User: The target is a toxin-antitoxin system toxin subunit from Ignavibacteriota.

Target sequence: MSLTKEKILEELRNRKDILINEYDVKSISLAGSYATNKNNENSDIDFIVEFNKASYDSLFNLKNFLENLFTKRVDIIRLRPSIKKRSLDLIKKDMINV

Starting minibinder: MSEAEIIAGMTEAQAMRYLYRRGDYDPRTMFFLVYDYLAGFGGDDDDDDEVALAIAEEAVLDLRRHLPRSQMRDLRRLLRRARRLRRQQ

Backbone model:
Amino acid sequence: MSLTKEKILEELRNRKDILINEYDVKSISLAGSYATNKNNENSDIDFIVEFNKASYDSLFNLKNFLENLFTKRVDIIRLRPSIKKRSLDLIKKDMINV
Amino acid sequence: MSEAEIIAGMTEAQAMRYLYRRGDYDPRTMFFLVYDYLAGFGGDDDDDDEVALAIAEEAVLDLRRHLPRSQMRDLRRLLRRARRLRRQQ
Repeated sequence: MSLTKEKILEELRNRKDILINEYDVKSISLAGSYATNKNNENSDIDFIVEFNKASYDSLFNLKNFLENLFTKRVDIIRLRPSIKKRSLDLIKKDMINV
Repeated sequence: MSEAEIIAGMTEAQAMRYLYRRGDYDPRTMFFLVYDYLAGFGGDDDDDDEVALAIAEEAVLDLRRHLPRSQMRDLRRLLRRARRLRRQQ
């Protein structure tokens, strides 16, 4: 059975404690083609992530964890303090919070 | 003054450009900045200019000697994606 928006969200909810406690995640949202039901079997999964203390290790470890969990390429778009308010509003328009 | 103190208040694209031009950067910090820049490429962020993308490409070439193959593969994939998006605009 192909991977769906609903299945991705369910898996993230089941692992919320791990994401928070082991991967420094403050918030995570589904974005891109999976969030809008425009995905196909070749689609990467896009997540928008805020970390408490972002680093090379937090980014890389989370990316690997999610790629292993879903057996698909994952791209992480980091919410960061430098994002302008206007850009943040556009990013939030199509994302689904977990 | 530390890298963190110097680049405080900069966008990731500004920090990437500053550290690359200075030339004395920590490769893991540069990977983080380049990844952030390329992964967000094509949004409504005003940092998606030709100069920033060119610096990101040069940084990817420099990083190949310092980072694991899997991370370099990710950067190269993101760079190809960014180049494709630029051409479509």

All structures and binding outcomes here are computed predictions rather than experimental measurements.

What does D74->N do to the binder?

Advisor: This mutant is inferior by the score. In the parent sequence, D74 on helix 5 forms a salt bridge with the target's K63. Asparagine is similar in size but neutral, and the mutant has no reliable pose, which suggests that the charge matters.

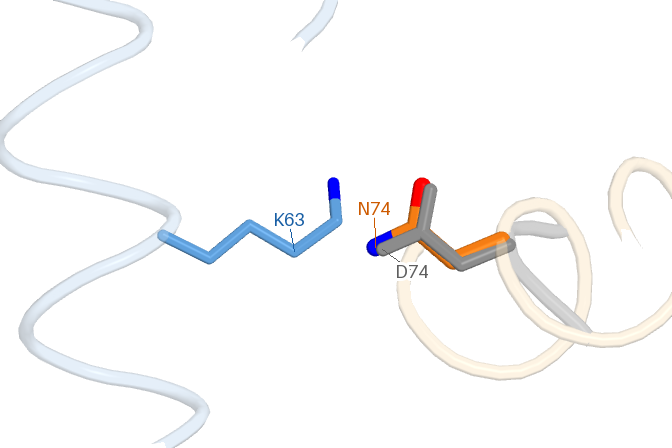
D74->N laid onto the parent's pose near K63, with the old side chain gray, the new one orange and target residues blue. In every panel, a dashed line is a polar contact in that particular model; only those that persist from model to model count as bonds in the text.

User: What about R28->I + F32->Y + R77->L?

Advisor: The combination is inferior, and its placement is uncertain. On helix 3, R28 pairs with the target's D57 and lies against Y56, while F32 covers A54, S55, Y56, L59 and R78. On helix 5, R77 pairs with the target's D44 and D75. Losing both arginines may be costly, but no single mutation can be blamed.

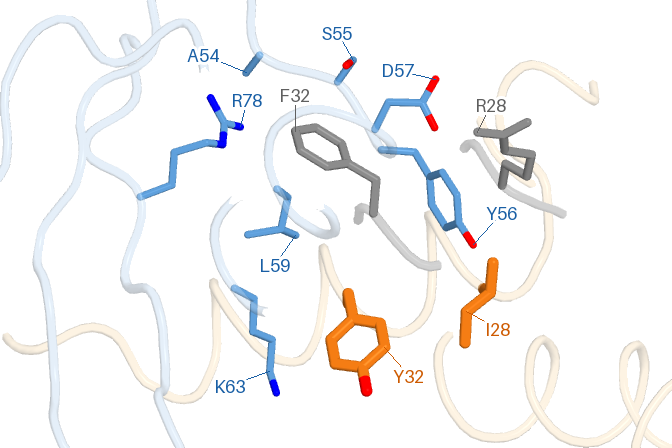
F32->Y and R28->I laid onto the parent's pose near the target's Y56, D57, L59 and R78.

User: And E12->D, on helix 2?

Advisor: It is superior by the score and becomes the parent sequence. E12 reaches the target's R78, R80 and S82, whereas the shorter aspartate keeps only the R80 salt bridge. The binder's D36 now rests against R80, but its T11 and D44 lose touch with the target's S82 and S87. These contacts don't readily explain the gain.

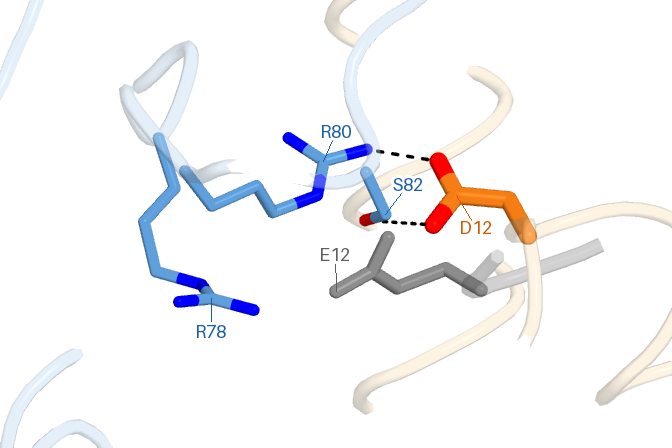
E12->D with the target's R78, R80 and S82.

User: How does F32->L fare?

Advisor: By the score, it is inferior. Leucine holds on to the target's S55 and L59 but loses A54 and R78, and the binder's Y35 no longer leans on K63. The smaller side chain may cover this patch less well in this sequence.

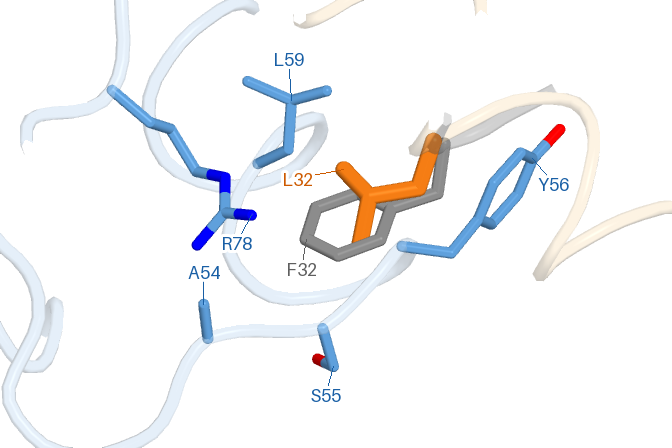
F32->L with the target's A54, S55, Y56, L59 and R78.

User: What happens with Y35->D?

Advisor: The mutant is far inferior. Y35, on helix 3, sits against the target's L59 and K63 and hydrogen-bonds to the backbone of I76. No dependable pose emerges with aspartate, which is probably too short for that bond and too polar beside L59.

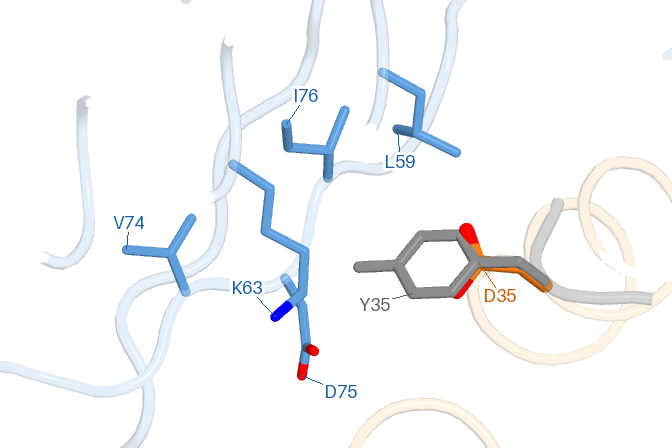
Y35->D laid onto the parent's pose near the target's L59, K63 and I76.

User: And D44->Q, in a binder loop?

Advisor: It is about level by the score, so the parent sequence stays. Aspartate's salt bridge with the target's R86 gives way to a hydrogen bond with R80 and packing against I83, while the binder's D36 loses its packing with R80. The exchanges may roughly cancel.

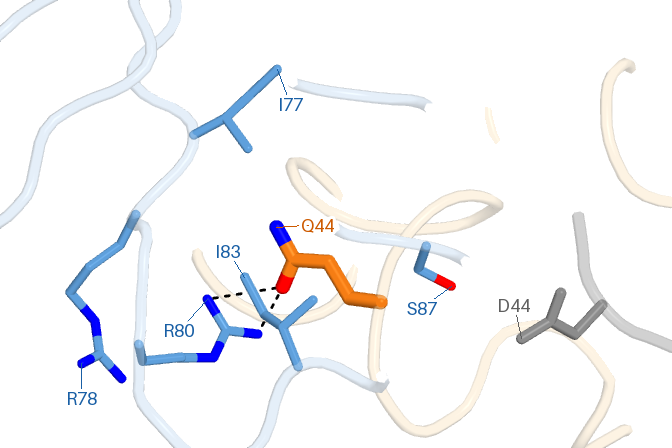
D44->Q near the target's R80 and I83, with the old binder laid onto the new pose.

User: What does Q71->E do?

Advisor: The score puts it far below the parent sequence. Q71, on helix 5, hydrogen-bonds to the target's Y56 and lies against Y56 and F60. Glutamate has nearly the same shape, yet its pose is uncertain. A negative charge probably sits poorly against these aromatic rings.

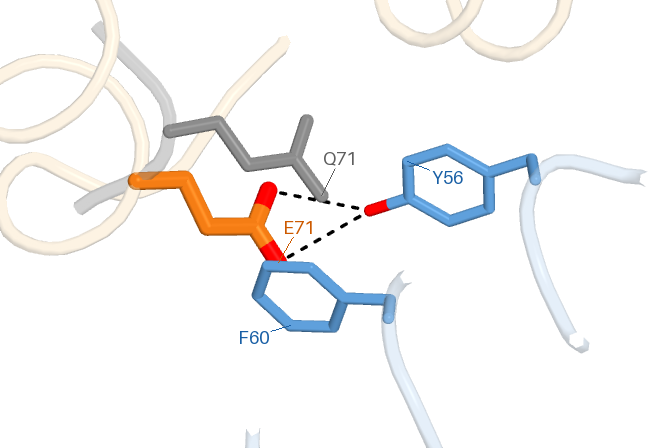
Q71->E with the target's Y56 and F60.

User: How about Y35->H?

Advisor: This mutant is far inferior, with no trustworthy pose. Histidine keeps a ring but is shorter and more polar than tyrosine. As with aspartate, it likely cannot both cover the target's L59 and reach the I76 backbone.

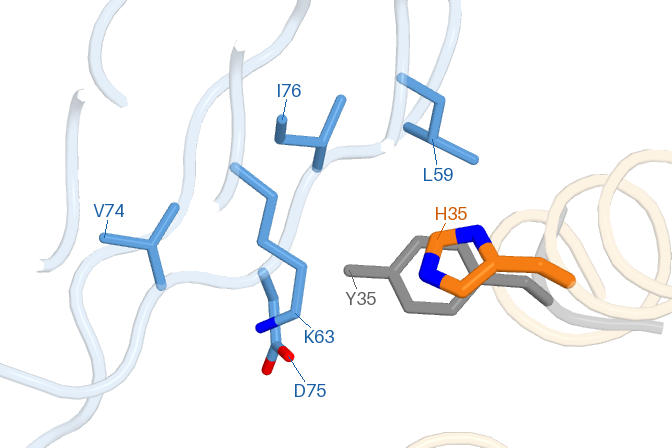
Y35->H with the target's L59, K63 and I76.

User: And F32->W?

Advisor: It is far inferior by the score, and the binder cannot be placed reliably. Phenylalanine fits against the target's A54, S55, L59 and R78, where tryptophan's double ring may be too bulky.

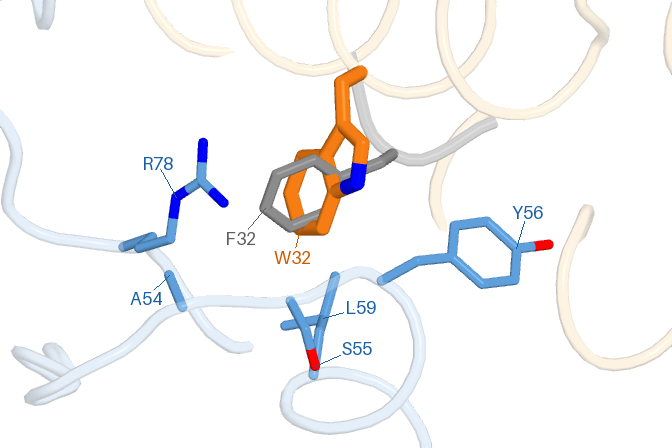
F32->W with the target's A54, S55, Y56, L59 and R78.

User: What comes of L67->F?

Advisor: A superior mutant, which becomes the parent sequence. L67 lies in a loop and makes no consistent target contact, but phenylalanine reaches the target's Y56, plausibly adding favorable packing between rings. The binder's Y35, D36 and D46 also gain contacts with the target's F60, R80 and K84, respectively.

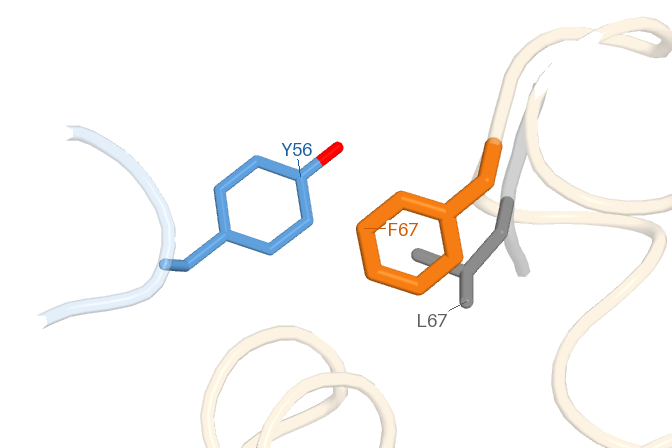
L67->F with the target's Y56.

User: How does R77->Y do?

Advisor: By the score, it is far inferior, and no clear pose results. Although close to the target's positive R73, arginine forms salt bridges with the target's D44 and D75. Tyrosine cannot make these, so a positive charge appears to matter here.

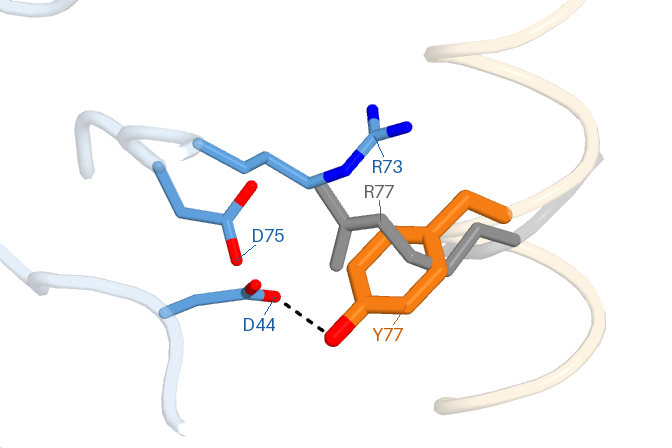
R77->Y with the target's D44, R73 and D75.

User: What about F31->K + F67->M + L78->M?

Advisor: Together they are far inferior, leaving the pose in doubt. In the parent sequence, F31 on helix 3 meets the target's Y56 and F60, F67 meets Y56, and L78 on helix 5 only grazes D75. Removing two rings from this aromatic cluster is a plausible cause, though the individual effects are unresolved.

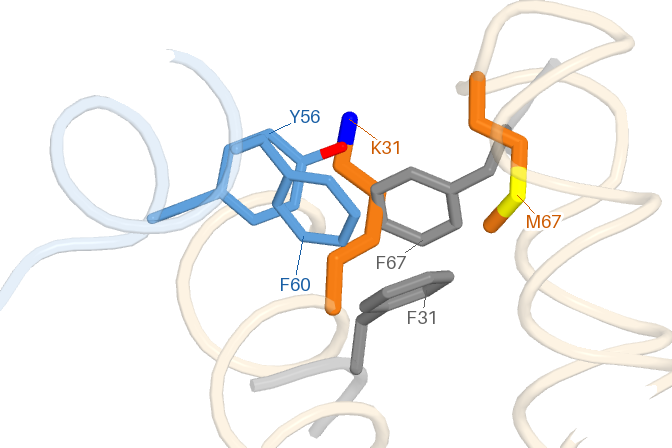
F31->K and F67->M with the target's Y56 and F60.

User: And F32->W, now that F67 is present?

Advisor: It is again far inferior, without a reliable pose. F32 now touches the target's Y56 as well as A54, S55, L59 and R78, and there still seems to be too little room for tryptophan.

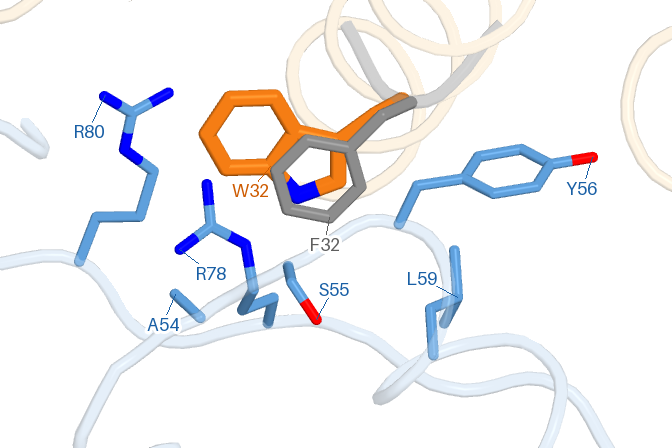
F32->W with the target's A54, S55, Y56, L59, R78 and R80.

User: What does F32->L + E57->A + Q71->H give?

Advisor: This mutant is superior by the score, and all three mutations enter the parent sequence. L32 keeps the target's A54, S55 and L59 but gives up Y56 and R78. H71 preserves the hydrogen bond to Y56 and the packing against F60, though not against Y56. Position 57, on the binder's helix 4, has no lasting contact either way, and Y35 loses the target's F60 and K63.

The contacts don't explain the gain, and no one mutation can take the credit. Since F32->L alone is inferior in an earlier parent, its effect may depend on the surrounding sequence.

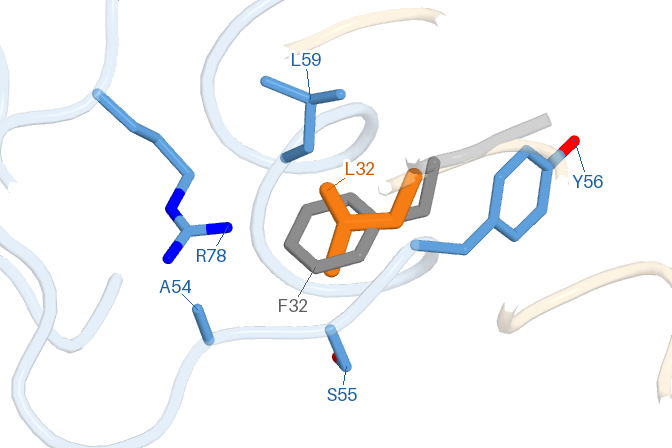
F32->L with the target's A54, S55, Y56, L59 and R78.

User: How about Y37->F, on helix 3?

Advisor: The score is essentially unchanged, and the mutation is not kept. Either ring only brushes the target's R80, so the hydroxyl seems dispensable. The binder's L32 picks up a contact with R78.

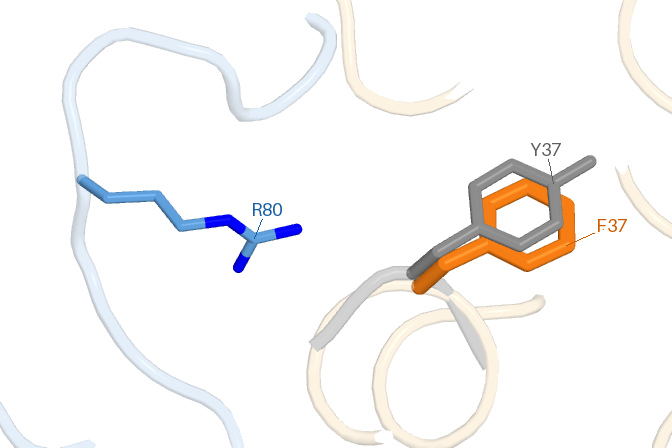
Y37->F with the target's R80.

User: And M1->Q + T29->I + G42->T?

Advisor: They are comparable by the score and are not carried forward. Position 1, at the terminus, and position 29, on helix 3, make no regular target contact before or after. In a loop, T42 newly skims the target's K84 and S87. K84 trades its salt bridge with the binder's D46 for one with D48, and D36 loses some contact with the target's R78 and R80, while L32 gains R78.

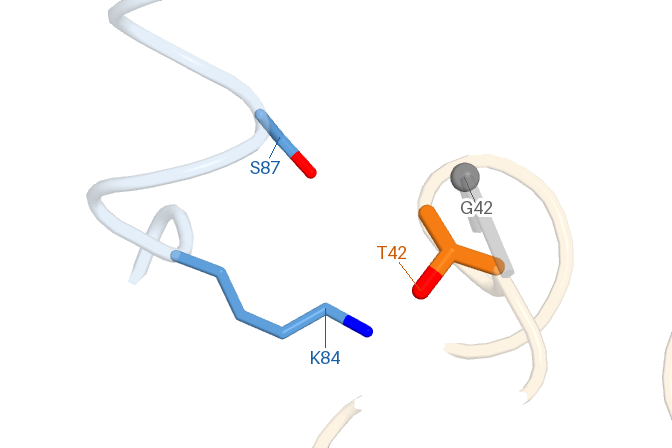
G42->T with the target's K84 and S87.

User: What does R28->E do?

Advisor: It is far inferior by the score. Glutamate still lies against the target's Y56, but the salt bridge with D57 becomes a close pairing of negative charges. That repulsion is the likely cause.

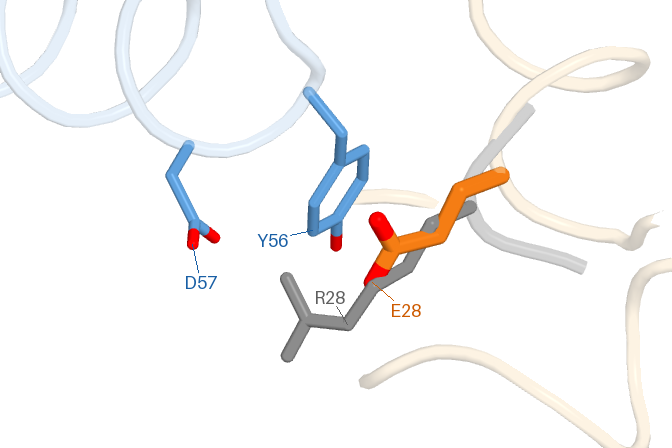
R28->E with the target's Y56 and D57.

User: Which design is best overall?

Advisor: The one carrying E12->D + F32->L + E57->A + Q71->H + L67->F. It is far superior to the start by the score, and its interface is confidently predicted.

Final sequence: MSEAEIIAGMTDAQAMRYLYRRGDYDPRTMFLLVYDYLAGFGGDDDDDDEVALAIAAEAVLDLRRHFPRSHMRDLRRLLRRARRLRRQQ

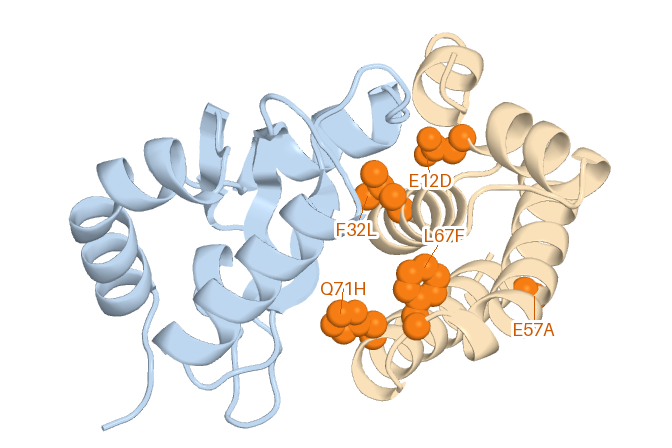
The final complex, with the target pale blue, the binder pale orange and side chains that differ from the start as orange spheres.

User: What does this target want from a binder?

Advisor: The predictions favor rings around the target's Y56 and F60, supplied by the binder's F31, F67 and H71, with histidine or glutamine at 71 hydrogen-bonding to Y56. Position 35 favors tyrosine, which spans the target's L59 and the I76 backbone. Position 32 suits a moderately sized hydrophobic side chain, phenylalanine or leucine depending on context.

Around this core, they favor complementary charges: the binder's R28 facing D57, R77 facing the target's D44 and D75, and D74 facing K63. The binder's D12, D36, D46 and D49 meet the target's positive R78, R80 and K84.

The changes to avoid are tryptophan at 32, shorter polar residues at 35, negative charge at 28 or 71, and loss of charge at 74 or 77.